# A minibinder against a Bet v I/major latex protein domain

The starting design is a 64-residue minibinder, and its target is a Bet v I/major latex protein domain-containing protein from the Asteraceae.

Target sequence: MALSGKLIGYAEISKKGDVFHDLFRHNPHEIVAIAPNKIIEAVNEENHMAVFKVIGGDLVEELYKSFTIILHVEQKGDGQVATWTFEFEKPNVSVPYPTSMMDYLCDLVKDLDAHGSTN

Starting binder: MEEEFVTMKILFEVSKEMVERVARFFNRLFGGQPGVTLRSIPRTKDGKYQVIFYLRIPKKHIPS

Backbone model:
């Protein structure tokens, strides 16, 4: 198995949930500003995408050589689907794929969706 | 020292308006989770706004 890896997970979100609405909502000031270079390694409102680059801490100092987390939210029918993508490099073959971390993040999104729907 | 933790330092470069949105999102996602601590530090570098998150979570959620 190659040392560079990719892992994808999904979490379904209710139509009335606003888990990602605040993060990705259209910004009226952005329309006025005409921001041609507003890429951001982190958040892209037009594409409903956020990139989380891990730059330090135990995860990339002790476990992986590199680790990037990508969140993408799409409309699917009457609701939304959040897609988490991990792109990582393992220092050696004995380091496992980060499946438990993917499960954890997907569960966090589902918990947040349920909590936001109640609130 | 019974429970082990894994830390992450995560960097965002975002627009000024997005700083608060990103911080709120992380706080909503990780806030209140058992054993999790999150600290966010807004800063400006080279005329751009950044948020750095220091996240500490139980090792059971990370591959071992």
């Amino acid at each position: 198995m190659a040392l560079s890896g990719k892992l994808i997970g999904y979490a379904e979100i209710s139509k009335k949930g606003d888990v990602f609405h605040d993060l990705f909502r259209h910004n009226p000031h952005e329309i006025v500003a005409i921001a041609p270079n507003k890429i951001i390694e982190a958040v892209n409102e037009e594409n409903h995408m956020a990139v989380f680059k891990v730059i330090g801490g135990d995860l990339v100092e002790e476990l992986y050589k590199s680790f990037t987390i990508i969140l993408h939210v799409e409309q699917k029918g009457d609701g939304q689907v959040a897609t988490w993508t991990f792109e990582f490099e393992k220092p050696n073959v004995s380091v496992p794929y980060p499946t438990s971390m993917m499960d954890y993040l997907c569960d966090l999104v589902k918990d947040l969706d349920a909590h936001g729907s109640t609130n | 020292m019974e429970e082990e933790f894994v830390t992450m330092k995560i960097l965002f470069e975002v627009s000024k308006e997005m700083v608060e949105r990103v911080a709120r999102f992380f706080n909503r996602l990780f806030g209140g989770q058992p054993g999790v601590t999150l600290r966010s530090i807004p800063r400006t570098k080279d005329g751009k706004y950044q948020v750095i998150f220091y996240l500490r979570i139980p090792k059971k959620h990370i591959p071992s």

The binder's first strand pairs with the target backbone from Lys53 to Leu59. Its helix sets Phe25, Phe26, Leu29 and Phe30 against hydrophobic target side chains, and its C-terminal loop lies near target Met101 and Tyr104. All structures and effects of changes here are inferred from computer predictions, not measured. Each mutant is built on and compared with the reference, the best design up to that point.

## The first strand and the helix

Changing binder Val6 to Ile makes little difference to computed binding. The longer side chain keeps its contacts with target Asp58 and Leu59 and also reaches Leu63, without apparent benefit. Val6 stays.

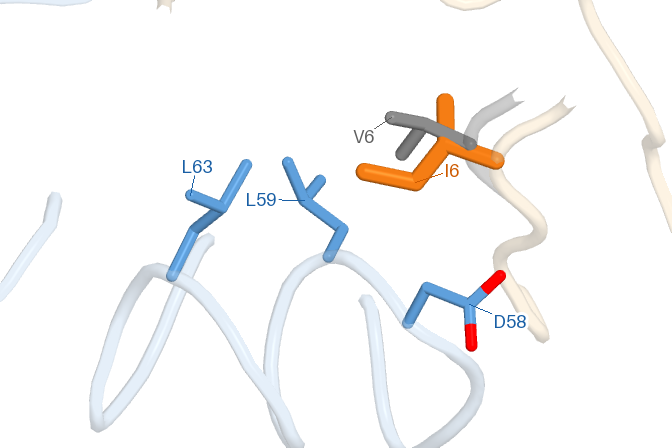
Binder Val6 to Ile beside target Asp58, Leu59 and Leu63, with the old side chain gray, the new one orange and target residues blue. These views use one predicted model apiece and draw its polar contacts as dashes; only those that persist from model to model count as bonds in the text.

With binder Leu11 to Ile and Leu29 to Trp, computed binding goes down sharply, and both are dropped. In the reference, Leu11 pairs with the backbone of target Lys53 and touches Ile55, while Leu29 nestles against target Trp84, Leu108 and Val109. The mutant cannot be placed reliably, so its contacts are unknown. Tryptophan may be too bulky here, but either change could be responsible.

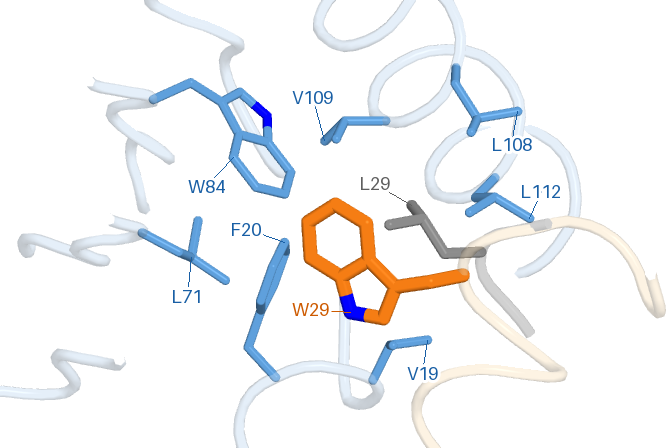
Binder Leu29 to Trp among target Phe20, Trp84, Leu108 and Val109.

Binder Glu17 to Lys is predicted to be tolerated, with no real gain. The glutamate only grazes target Asn27, whereas lysine forms salt bridges with target Glu30 and Glu45. Such pairs may add little when water solvates the charges just as well. The reference is unchanged.

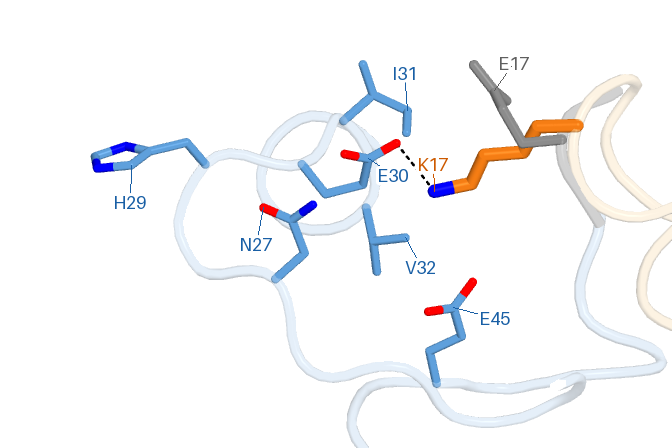
Binder Glu17 to Lys near target Asn27, Glu30 and Glu45.

The mutant combining binder Ile10 to Thr with Arg24 to Tyr is predicted to bind worse and is set aside. Thr10 contacts target Val54 where isoleucine met Phe52, and Tyr24 only brushes target Asp22, the arginine's salt-bridge partner. Binder Arg21 also loses its bridge to target Glu45. Weaker hydrophobic contact and lost charge pairing are both plausible causes.

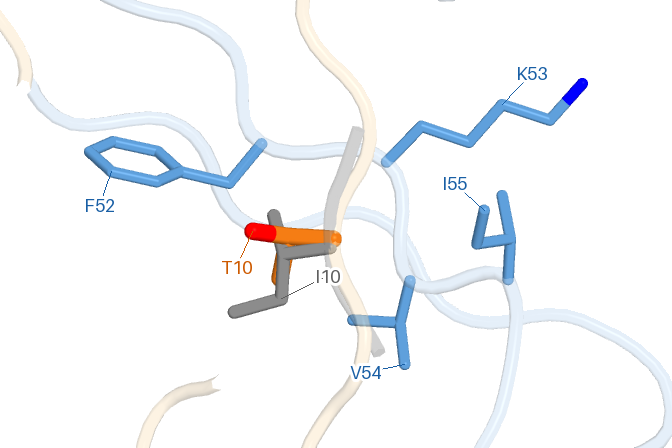
Binder Ile10 to Thr beside target Phe52 and Val54.

## The C-terminal loop, strand pairing and helix arginines

Binder Pro63 to Arg is predicted to stabilize the complex, and this mutant becomes the reference. Proline lies against target Tyr64, Pro96 and Pro98, while arginine rests against target Leu63. No new salt bridge appears, and the contacts offer no clear explanation, although replacing proline may let the loop settle more comfortably.

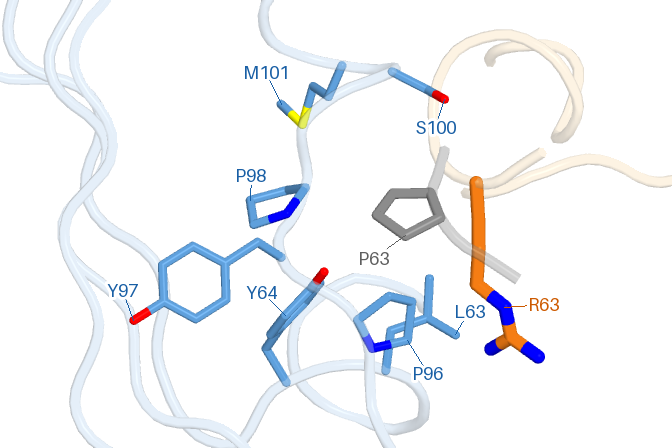
Binder Pro63 to Arg near target Leu63, Tyr64, Pro96 and Pro98.

Computed binding goes down with binder Phe12 to Tyr plus Arg28 to Met, so neither is kept. Tyrosine retains target Phe52 and adds Ala42, Val43, Ala50 and Val51. Methionine touches target Leu112 but gives up the arginine's hydrogen bonds to the backbone of target Asp18 and Val19. The cost could come from those bonds or from placing a hydroxyl among nonpolar groups.

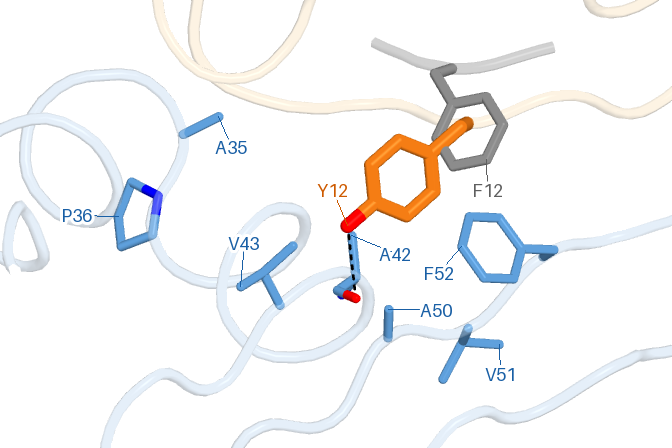
Binder Phe12 to Tyr beside target Ala42, Val43, Ala50, Val51 and Phe52.

Together, binder Thr7 to Ile and Arg21 to Gln are predicted to be severely damaging, and they are discarded. Thr7 pairs with the backbone of target Asp58 and Leu59, and its hydroxyl also bonds to Asp58. Isoleucine loses the side-chain bonds and the Leu59 pairing, and neighboring binder Val6 loses its contacts. Gln21 meets target Asp22 instead of Arg25.

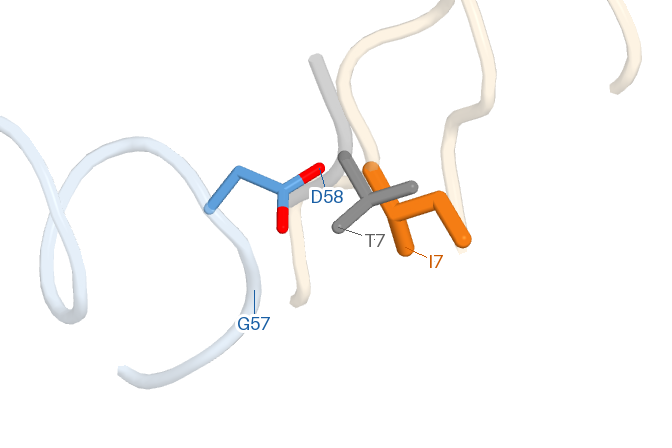
Binder Thr7 to Ile next to target Gly57 and Asp58.

On its own, binder Arg21 to Gln is predicted to bind worse, though less drastically, and is not kept. Again it trades contact with target Arg25, including a hydrogen bond to that backbone, for contact with Asp22. Removing a positive charge beside Arg25 brings no net benefit, perhaps because arginine's reach matters more. The comparison suggests that losing Thr7 causes the double mutant's extra damage.

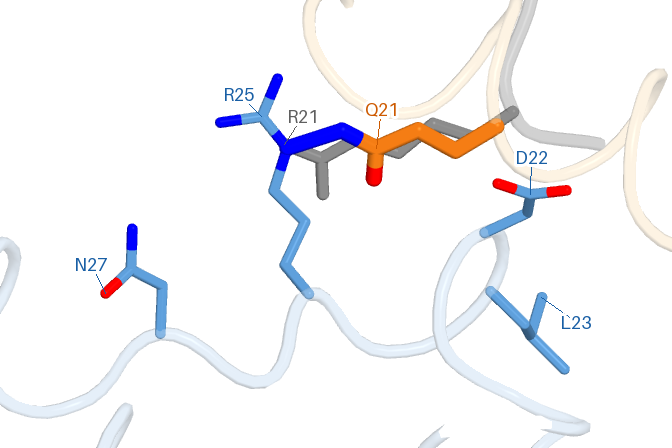
Binder Arg21 to Gln near target Asp22, Leu23 and Arg25.

## Around the target's C-terminal helix and the strand edge

Binder Gln33 to Arg is predicted to be advantageous and joins Arg63 in the reference. Arginine preserves the contact with target Leu108 and adds a salt bridge to target Asp111. It probably suits this spot because its aliphatic stem can cover the leucine while its tip reaches the acid.

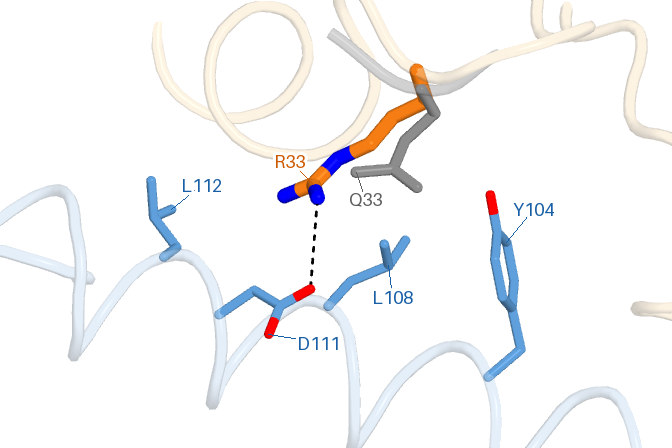
Binder Gln33 to Arg beside target Leu108 and Asp111.

Binder Gly in place of His61 is predicted to destabilize the complex greatly, so His61 stays. The backbone hydrogen bond to target Met101 survives, but nothing replaces the ring against target Tyr104. That loss, along with glycine's flexibility, likely loosens the loop.

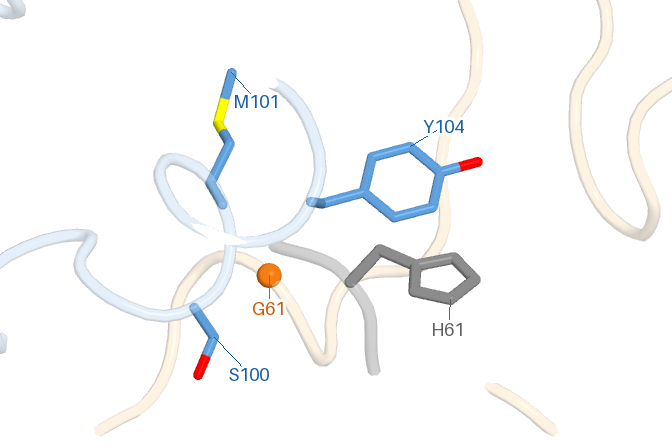
Binder His61 to Gly near target Ser100, Met101 and Tyr104.

Pairing binder Lys9 to Gln with Arg28 to Met makes computed binding go down, and the reference stands. Gln9 keeps the backbone pairing with target Ile55 and Gly56 but no longer leans against Ile55. Met28 touches target Val19 and Leu112, without the arginine's bond to the Asp18 backbone or its salt bridge to Asp22. Both Met28 mutants fare worse, which hints that these polar contacts matter, but neither isolates the change.

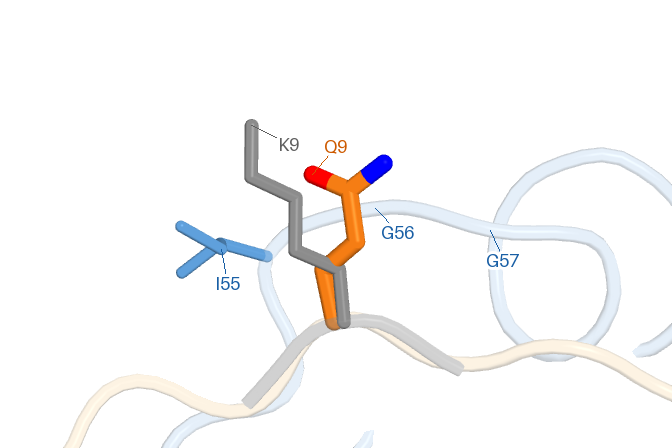
Binder Lys9 to Gln alongside target Ile55, Gly56 and Gly57.

## The strand-to-helix turn, strand ends and C-terminal loop

The mutant with binder Val14 to Ser and Glu17 to Asp is predicted to bind better, and both changes enter the reference. Their own contacts do not explain this. Val14 skims target Ala33 and serine has no lasting partner, while Asp17 exchanges a salt bridge to target Arg25 for a position near the like-charged Glu30. The helix may simply sit better, since binder Met18 gains target Phe24 and binder Arg21 gains target Leu23. Neither change can be credited alone.

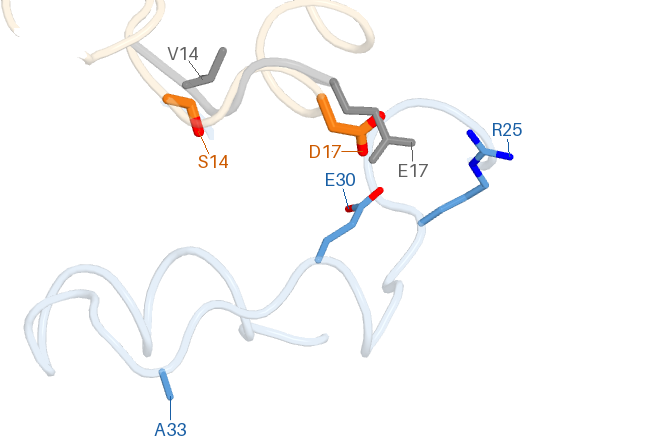
Binder Val14 to Ser and Glu17 to Asp near target Arg25, Glu30 and Ala33.

Computed binding goes down for binder His61 to Leu, which is rejected. Leucine still contacts target Tyr104, but the backbone hydrogen bond to target Met101 disappears. Glycine keeps the opposite contact, so histidine seems useful because it supports both.

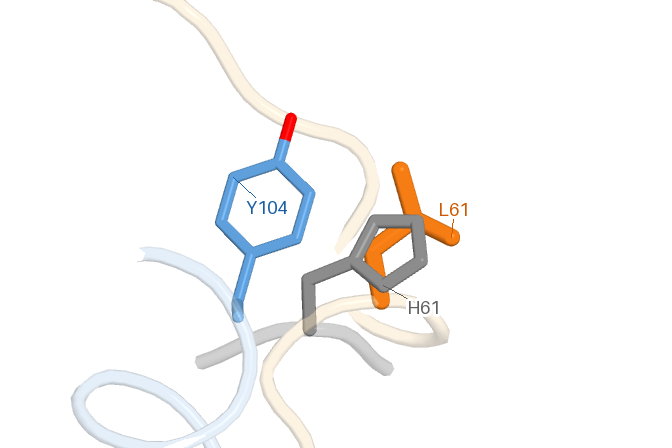
Binder His61 to Leu beside target Tyr104.

Binder Phe12 to Trp is predicted to bind far worse, so Phe12 remains. The larger ring keeps target Phe52 but shifts from Ala50 toward Glu41 and Val43, and binder Leu11 loses its backbone pairing with target Lys53. The extra bulk appears to pry this end of the strand away.

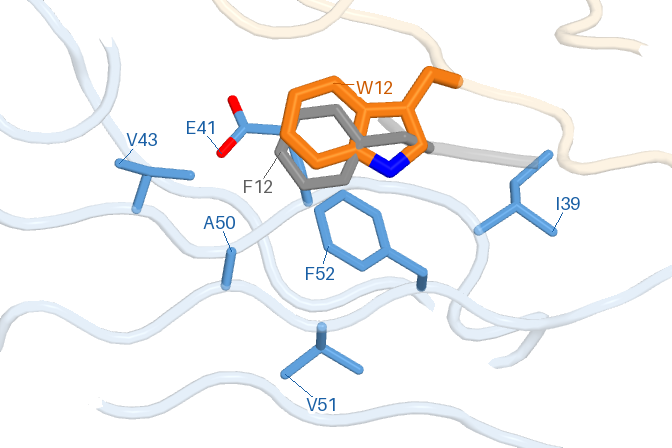
Binder Phe12 to Trp among target Glu41, Val43, Ala50 and Phe52.

Changing binder Phe5 to Met leaves computed binding about level and is not adopted. Either side chain makes only glancing contact with target Asp58, as fits a position outside the main interface.

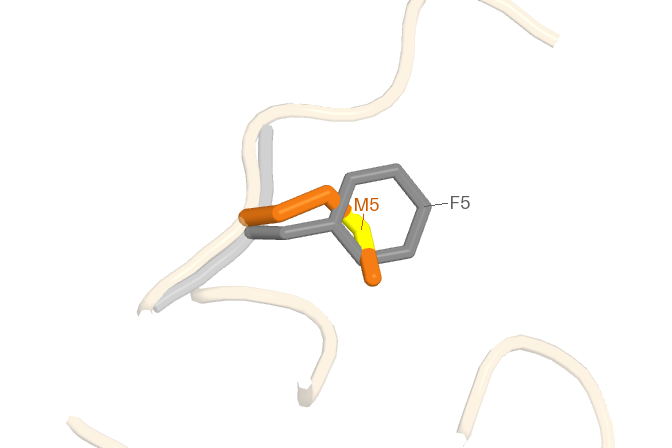
Binder Phe5 to Met, with no target residue close enough to be drawn.

Binder Arg63 to Met is predicted to be tolerated, without improving on the reference, which keeps its arginine. Methionine retains the contact that arginine now makes with target Pro96 and adds target Leu63. This suggests that the earlier gain comes from removing proline or supplying a long, flexible side chain, rather than from charge.

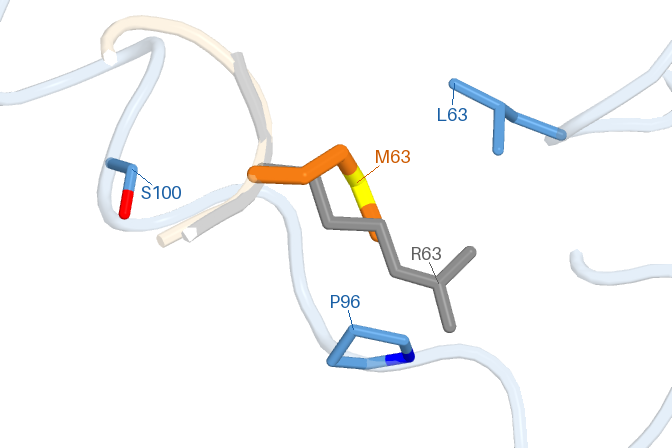
Binder Arg63 to Met near target Leu63, Pro96 and Ser100.

Combining binder Phe12 to Ala with Lys60 to Pro is predicted to destabilize the complex strongly, and both are left out. Alanine loses target Ala50 and Phe52. Where lysine scarcely meets target Ser100, proline presses against target Leu59, Leu63, Pro98 and Met101, but binder His61 loses its backbone bond to Met101. Either an emptied hydrophobic site or a distorted loop could account for the drop.

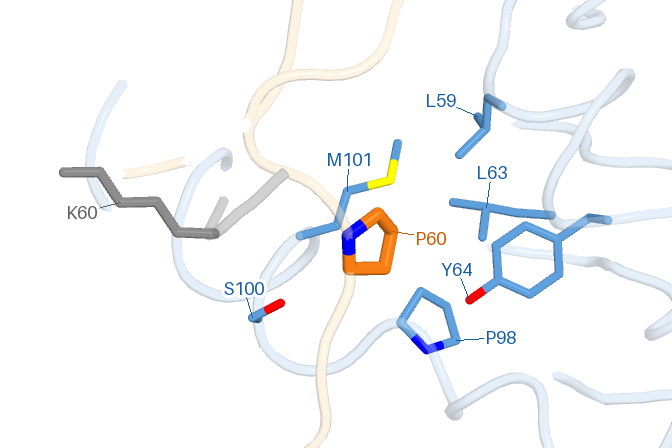
Binder Lys60 to Pro near target Leu59, Leu63, Pro98 and Met101, with the old binder laid onto the new pose.

## What this target wants from a binder

The best design carries Val14 to Ser, Glu17 to Asp, Gln33 to Arg and Pro63 to Arg. It is predicted to bind far better than the starting design, with a confidently modelled interface.

Final binder: MEEEFVTMKILFESSKDMVERVARFFNRLFGGRPGVTLRSIPRTKDGKYQVIFYLRIPKKHIRS

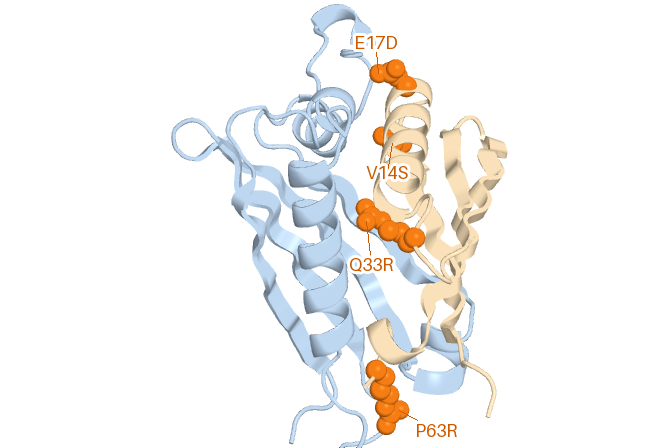
The whole final complex, with the target pale blue, the binder pale orange and side chains that differ from the start as orange spheres.

The predictions favor a binder strand that stays paired with the target backbone through binder positions 7, 9 and 11. Thr7 suits target Asp58, and Phe12 appears to be the size that fits against target Ala50 and Phe52.

On the binder helix, Phe25, Phe26, Leu29 and Phe30 cover the hydrophobic surface that includes target Leu23, Phe52, Trp84 and Leu108, although none is tested alone. Around them, the predictions favor binder Arg21 and Arg33, the latter reaching target Asp111, and less certainly Arg24 and Arg28 near target Asp22. Binder Ser14 and Asp17 are favored as a pair.

In the binder's C-terminal loop, His61 is preferred for engaging both target Met101 and Tyr104, and position 63 does better with arginine or methionine than with proline.

The predictions argue against enlarging binder Phe12, removing the Thr7 hydroxyl or replacing His61 with glycine or leucine. They also give little reason to chase extra contacts, especially where these cost a backbone hydrogen bond.